The target was a VOC family protein from Alphaproteobacteria, possibly a single domain of it. Its binding site consisted mostly of loops, bordered by helix and strand residues, and combined exposed backbone, hydrophobic patches and charged side chains. All structures and binding effects described here were computed, and none was measured.

Target sequence: MPATGLNHLSIPTSNLEKSVAFYREYFQMEPIPTYNFGFRTQYMRCGNQQVHVFELPETETRYQHFAMNVDDFMAVYEKASKAGLLDTTFGNPVNEMPDGSVQMYLRDPGGNLVEVDWPDARTLDQTKIPEWKKLSERHEQVGENLQATLYHTGR

Starting minibinder of 90 residues: MSVFKEFLEFVLENADKLKDFEYPYVAFASLYFKFLYNKFGFYIPPSVENSEDYKEMKSFYRKMRDFLENNPDKFEEFVSLVKEKYKEFQ

Co-folded model of the target and the binder:
Amino acid sequence: MPATGLNHLSIPTSNLEKSVAFYREYFQMEPIPTYNFGFRTQYMRCGNQQVHVFELPETETRYQHFAMNVDDFMAVYEKASKAGLLDTTFGNPVNEMPDGSVQMYLRDPGGNLVEVDWPDARTLDQTKIPEWKKLSERHEQVGENLQATLYHTGR
Amino acid sequence: MSVFKEFLEFVLENADKLKDFEYPYVAFASLYFKFLYNKFGFYIPPSVENSEDYKEMKSFYRKMRDFLENNPDKFEEFVSLVKEKYKEFQ
């Protein structure tokens, strides 16, 4: 039987209120009814999916992350840049992909790595993002690399 | 040549940027991961990763990140603690 979709993600934080406020401010996620698991937690709406925030011992990792689509890439970029949240774990925080999309990396208040995807670089003003680099300029893209794409919304 | 010493030098070279951010402890985490990327790319050699020098660096990083998270208004003390640790390497 096939999996039919991703249902939710669970992420840790050392401070539940701070992390909830961040996801409300940056991504307009709203808190929703949450089960009692015996530790502090909050479920957050993300479109028709959920992000679950757990106030449990922080388990910051270098590479583990998730990605979200947003309706305003520049607004998220500007807030994250001003707040010092842009992340360079993969070398550069804002990357144009061979499929013509753009990704940014940031970290939330719990230290979780978050990726934000935008389907079409041509709809953004690149001059407002000094960190913008093409992935192909850092790592050669050949053969099947050029066939890769993400499942973008609105393309 | 100590990876930990190099990390401390990198922090001190970039420390002034941290104090103006809304989340300075997150910016510090990003600085740590940037250092790791600059030094090793994606793969830390096992001999380095298992060394006491690297383990002590990672422990110090976590201690100082927690300090900055819990004391965002004590940035000068954060810098002083990094400088004190750096002195141990002469």

In the starting model, the binder loop carrying F21 and Y23 lay against target A83, G84, L85 and P109. Along the binder's second helix, S30 hydrogen-bonded to target L86 and D87, F33 sat among target E60, R62, T89 and R107, and K34 rested on target T88. Binder Y37 and F42 met target F90, while binder Y61 and R65 engaged target E60. Each mutant was made from and compared with the best design so far, termed the reference.

## S30→W

S30→W in the binder was predicted to weaken binding greatly. The serine had hydrogen-bonded to target D87 and the backbone of target L86, whereas the mutant could not be placed reliably. Tryptophan lacks the hydroxyl and was probably too bulky for a helix position so close to the target loop.

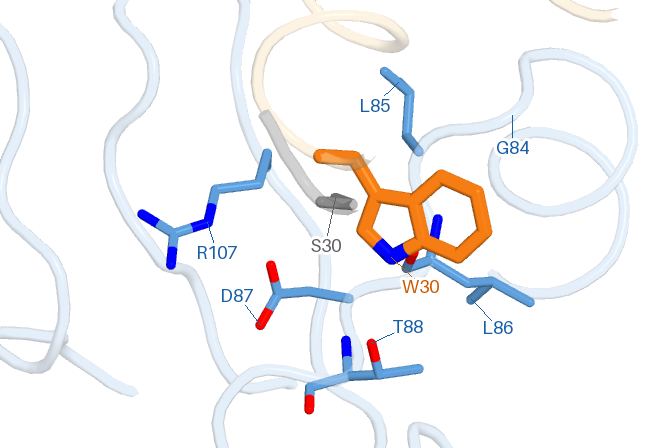
Binder S30→W beside target G84 to T88 and R107, with the old side chain gray, the new one orange and target residues blue. In every panel, a dashed line is a polar contact in that particular model; the description keeps to bonds found in a majority of the models.

## I44→E

After I44→E, the binder showed a large loss in predicted affinity. This loop isoleucine had only grazed target R62, and the mutant had no dependable binding pose. Although glutamate might have paired with arginine, so marginal a contact did not explain the loss.

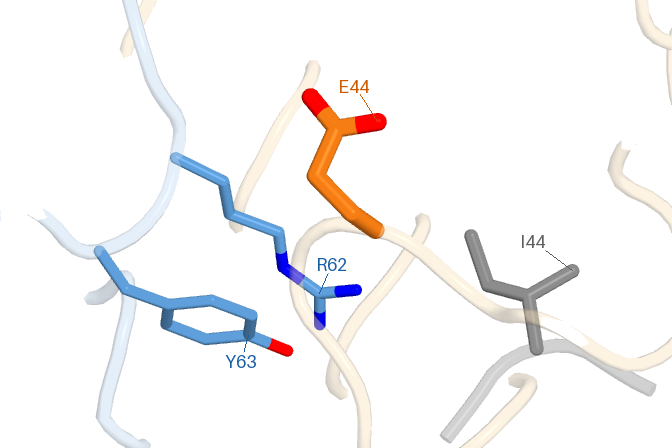
Binder I44→E, overlaid on the earlier design's pose, near target R62 and Y63.

## F21→T and Y23→L

Modelled binding after F21→T and Y23→L was about the same, and neither mutation was retained. Both smaller loop residues covered less of the target: T21 kept target G84 but lost A83, and L23 kept target L85 and P109 but lost K18 and A83. The backbone hydrogen bond to target A83 passed from binder position 23 to E22, which may have compensated.

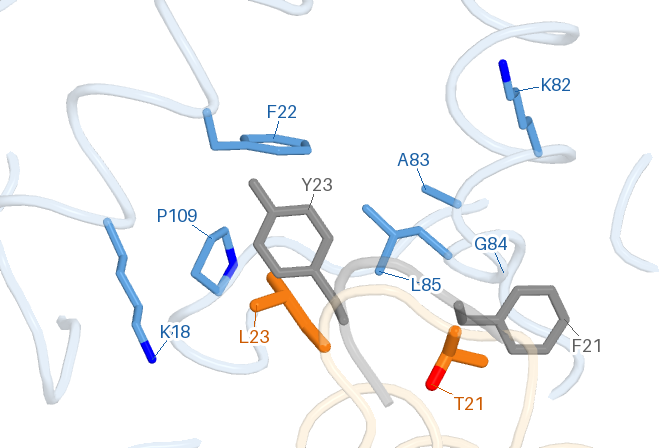
Binder F21→T and Y23→L with target K18, A83, G84, L85 and P109.

## F42→Y and I44→T

With F42→Y and I44→T, the binder was expected to hold the target about as tightly as the reference, which stayed in place. In this binder loop, Y42 preserved the contacts with target Y63 and F90 and added a hydrogen bond to the F90 backbone. Binder T44, like isoleucine, scarcely reached target R62. The added bond brought no net benefit, perhaps because binder Y23 stopped packing against target A83.

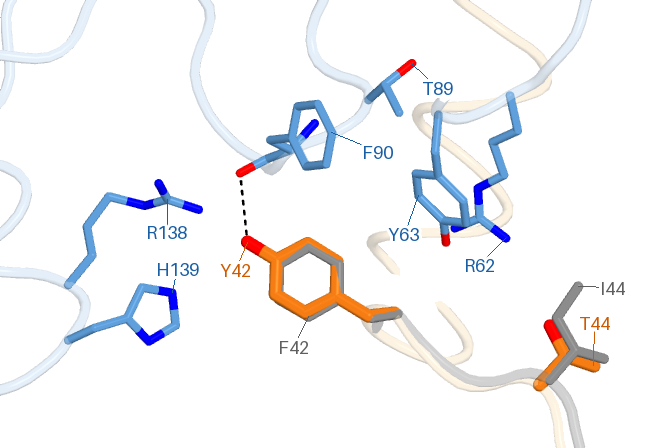
Binder F42→Y and I44→T near target R62, Y63 and F90.

## F33→L

In the F33→L mutant, the computed association was weaker than in the reference. The ring had projected from the second helix among target E60, R62, T89 and R107, and no trustworthy pose emerged with leucine. A flat ring may fit between these side chains better than a branched aliphatic group.

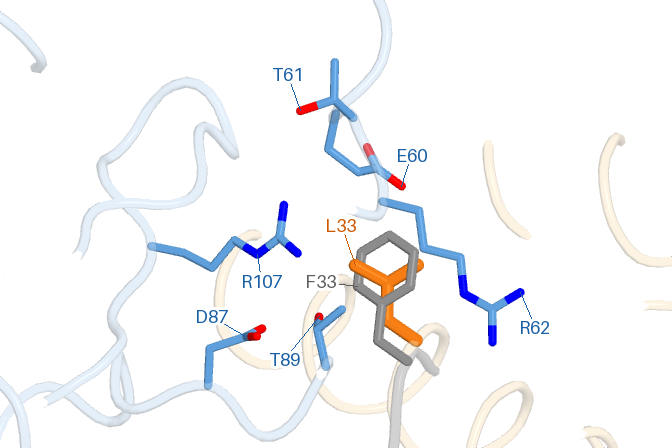
Binder F33→L among target E60, R62, T89 and R107.

## F21→L

F21→L strengthened predicted binding, and this mutant became the reference. Leucine lay against target A83 and G84 just as phenylalanine had. Elsewhere, binder S30 gained hydrogen bonds to the side chain and backbone of target T88, while binder Y37 lost target G91 and R138. The smaller hydrophobic loop residue may have let the neighbouring helix settle more favorably.

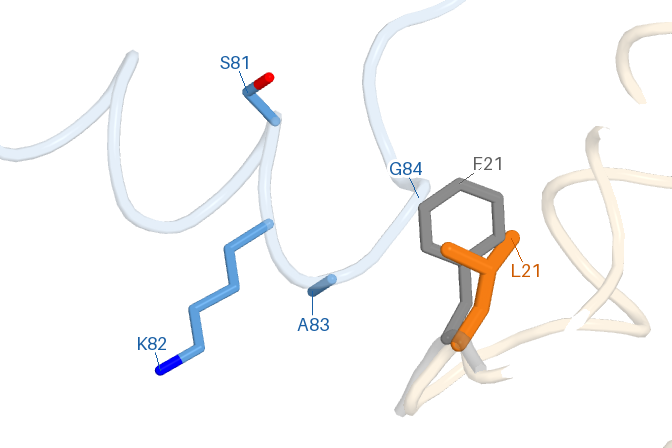
Binder F21→L against target S81 to G84.

## E49→Y and Y61→F

After E49→Y and Y61→F, predicted affinity fell far below that of the reference. Binder E49, in the third helix, had brushed target R62, and tyrosine found no lasting contact. In the fourth helix, F61 lacked the hydroxyl that had bonded to target E60. The binder's 21–23 loop also lost contacts with target A83. The missing hydroxyl was a plausible cause, although neither mutation was tested alone.

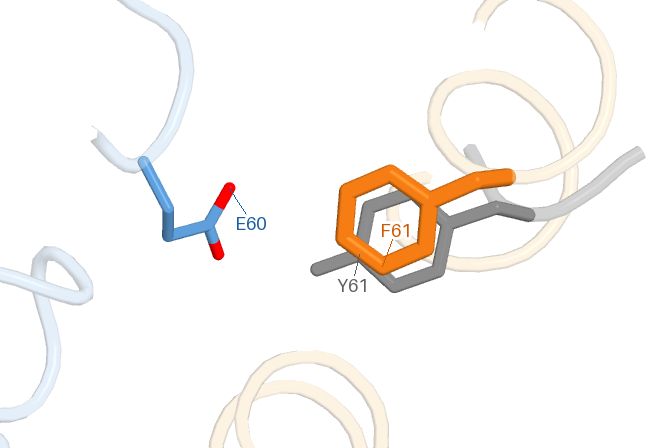
Binder Y61→F beside target E60.

## K34→Q

Computed binding after K34→Q was stronger, and the mutation was carried forward with L21. Lysine had merely rested on target T88, whereas glutamine hydrogen-bonded to it and also packed against target T89. A neutral amide, able both to donate and to accept hydrogen bonds, appeared well suited to the place where the second helix met these threonines.

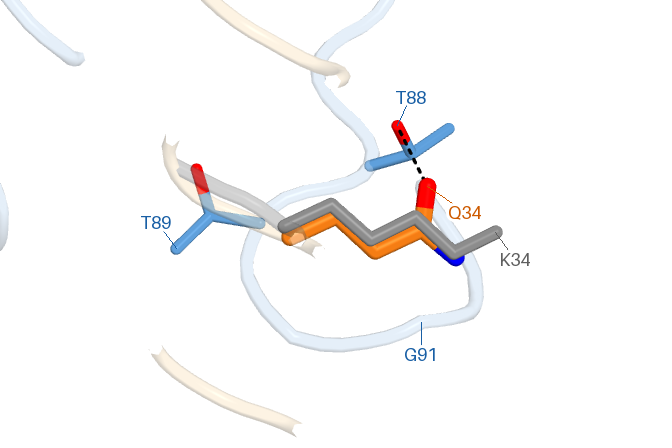
Binder K34→Q with target T88, T89 and G91.

## L36→F and F42→A

With L36→F and F42→A, the binder was predicted to hold on far more loosely than the reference. Helical L36 had lightly touched target R62 and Y63, and phenylalanine made no stable contact. Binder A42 formed a backbone hydrogen bond to target Y63 but gave up the ring's packing against Y63 and F90. Uncovering these aromatic residues probably contributed, as may the loss of contacts at target A83.

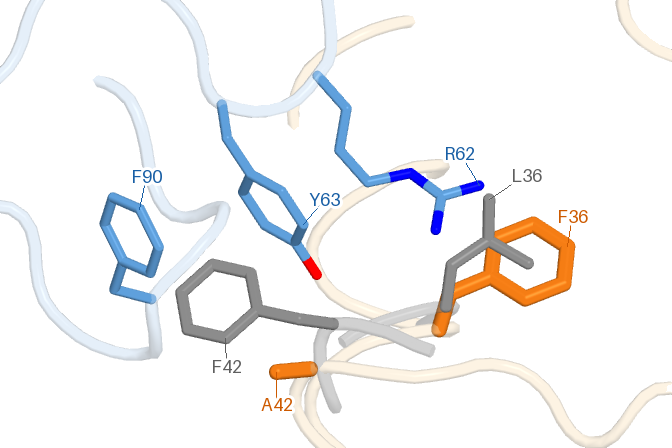
Binder L36→F and F42→A near target R62, Y63 and F90.

## Y23→L

In the Y23→L mutant, the modelled interaction was much weaker than in the reference. Leucine kept the backbone bond to target A83 and the packing on L85, but no longer packed against A83 or P109. The tyrosine's reach thus seemed important here. The same mutation had been tolerated alongside F21→T in the starting design, suggesting that its cost depended on the surrounding sequence.

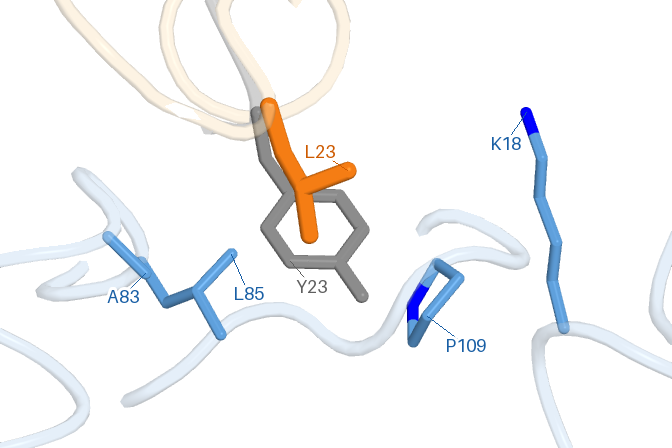
Binder Y23→L with target K18, A83, L85 and P109.

## S30→T

S30→T sharply weakened predicted binding. Serine had hydrogen-bonded to target D87 and T88, whereas threonine lost those bonds and leaned on target R107. The binder's 21–23 loop also lost contacts with target A83 and G84. Because the hydroxyl remained, the added methyl group probably prevented it from taking up the same position.

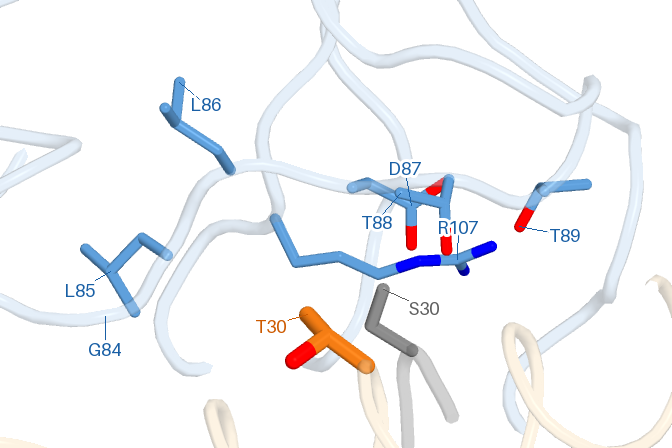
Binder S30→T beside target D87, T88 and R107.

## L21→T and Y25→W

After L21→T and Y25→W, the binder showed a large drop in computed affinity. Loop residue T21 kept target G84 but lost A83, while helical W25 preserved the tyrosine's bond to the backbone of target P109. Hydrogen bonds from binder Y23 to target A83 and from binder S30 to target T88 disappeared. This suggested a shift in seating that could not be assigned to either mutation.

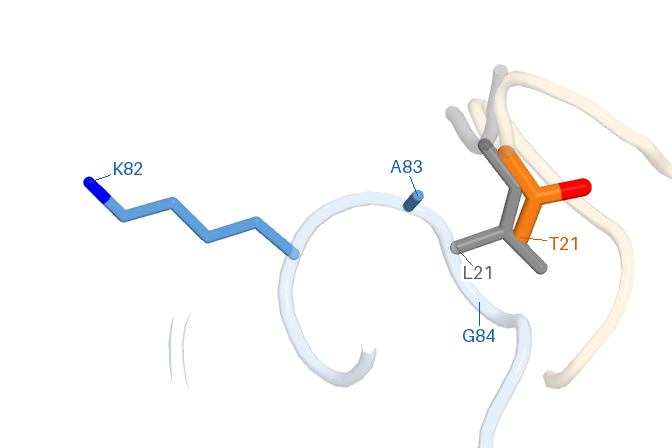
Binder L21→T against target K82, A83 and G84.

## Y37→L and F42→L

Predicted binding after Y37→L and F42→L was far weaker. Both original rings had packed against target Y63 and F90. In the helix, L37 still touched both, but L42 in the following loop reached only Y63. Leucines presumably covered this aromatic patch less fully.

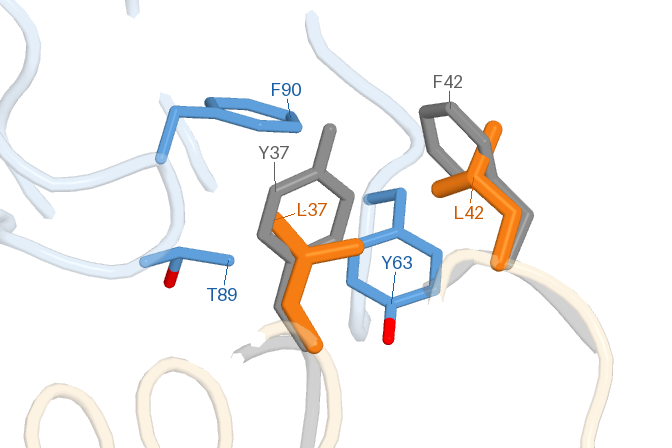
Binder Y37→L and F42→L with target Y63, T89 and F90.

## Y37→L

With Y37→L alone, the binder was expected to grip the target much more loosely than the reference. Leucine retained the tyrosine's partners, target Y63 and F90, so the contacts did not explain the result. This mutation was nevertheless sufficient for a large loss, possibly because a broad aromatic face suited those rings better.

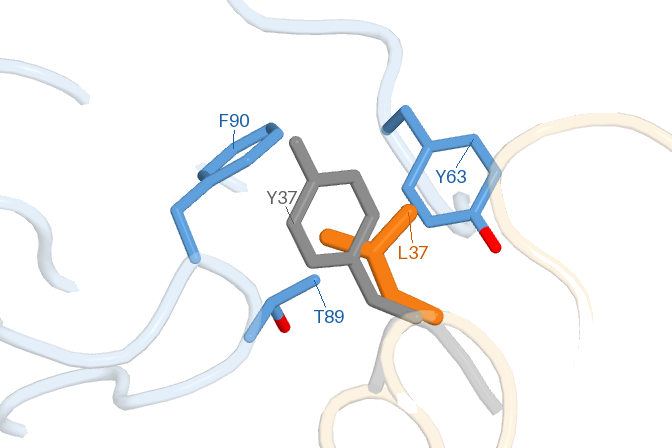
Binder Y37→L beside target Y63, T89 and F90.

## L31→I and I44→T

In the mutant carrying L31→I and I44→T, the computed association was far weaker than in the reference. Helix position 31 lost its faint contact with target T88, and loop position 44 remained at the fringe of target R62. The binder's 21–23 loop lost contacts with target A83. Since I44→T had been tolerated alongside F42→Y, a disturbance of the helix by β-branched isoleucine was possible, though unproven.

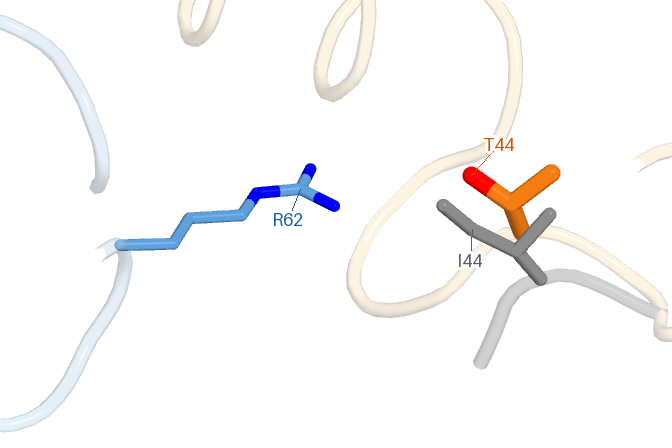
Binder I44→T near target R62.

## S30→Q and Q34→H

S30→Q and Q34→H together greatly weakened modelled binding. Binder Q30 exchanged the serine's bonds to target D87 and T88 for bonds to the backbone of target L85 and L86. Binder H34 still bonded to target T88 but lost T89, and binder L21 left target A83 and G84. The longer residue at position 30 may have displaced the helix, in keeping with the other enlargements there.

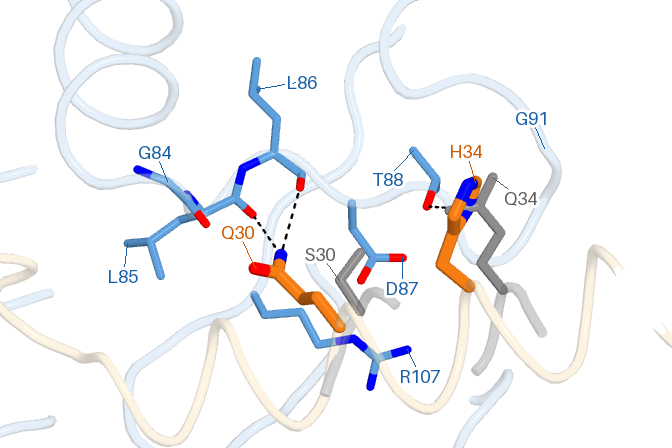
Binder S30→Q and Q34→H along target G84 to T88, with G91 and R107.

## F42→V and I44→V

After F42→V and I44→V, predicted affinity was far below that of the reference. Like alanine before it, V42 made a backbone bond to target Y63 without packing against Y63 or F90, and contacts at target A83 were again lost. Binder position 44 still only skimmed target R62. The loop probably needed a larger residue at position 42, although that mutation was not isolated.

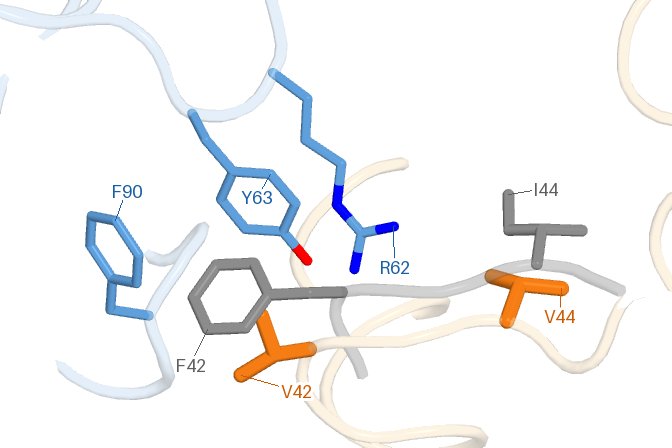
Binder F42→V and I44→V near target R62, Y63 and F90.

## F33→H and Y54→Q

Computed binding after F33→H and Y54→Q was stronger, and both mutations were kept. Histidine still packed among target E60, R62 and T89, lost R107, and added a hydrogen bond to E60. In the fourth helix, position 54 gave up a glancing contact with target R62. Binder A27 and Y37 gained packing on target G84 and T89 respectively, while binder S30 lost target D87 and binder F42 lost target F90. A polar ring plausibly suited the charged surroundings, but its contribution could not be separated from that of Q54.

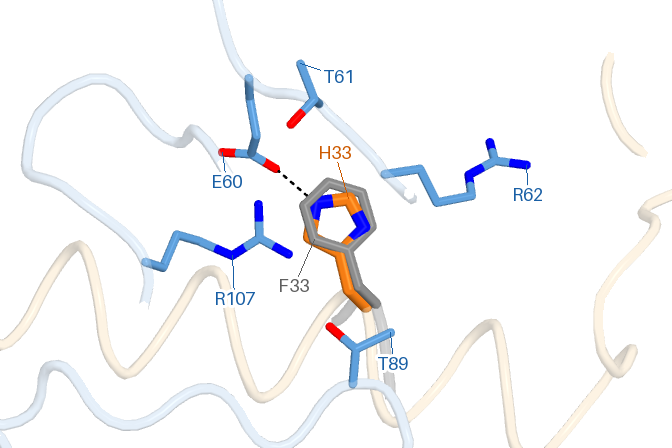
Binder F33→H among target E60, R62, T89 and R107.

## The final design and the target's preferences

The best design combined F21→L, F33→H, K34→Q and Y54→Q. Its interface was modelled with confidence, and it was predicted to bind far better than the starting design.

Final sequence: MSVFKEFLEFVLENADKLKDLEYPYVAFASLYHQFLYNKFGFYIPPSVENSEDQKEMKSFYRKMRDFLENNPDKFEEFVSLVKEKYKEFQ

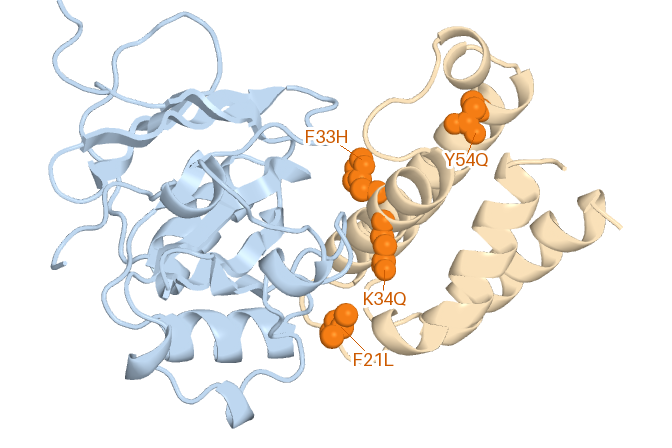
The final complex, with the target pale blue, the binder pale orange and side chains differing from the start as orange spheres.

The predictions favored a binder helix lying close against the target loop around T88 and T89. This called for a small serine at binder position 30 and a hydrogen-bonding glutamine at 34. Position 33 appeared to prefer a flat ring, with histidine, tested together with Q54, offering a bond to target E60. Binder Y61 and R65 supplied further polar contacts to that glutamate.

On either side, the models favored hydrophobic packing. Leucine at binder position 21 and tyrosine at 23 together covered target A83 to L85 and P109, while tyrosine at 37 and an aromatic residue at 42 faced the patch formed by target Y63 and F90.

The predictions disfavored enlarging binder S30, replacing the rings at 33, 37 or 42 with aliphatic side chains, and placing glutamate at 44. Leucine at 23 was also costly once L21 and Q34 were present. Many mutants predicted to bind more weakly lost contacts at target A83 even when mutated far from it, so the models appeared to favor changes that added polar contacts while leaving the binder's 21–23 loop seated.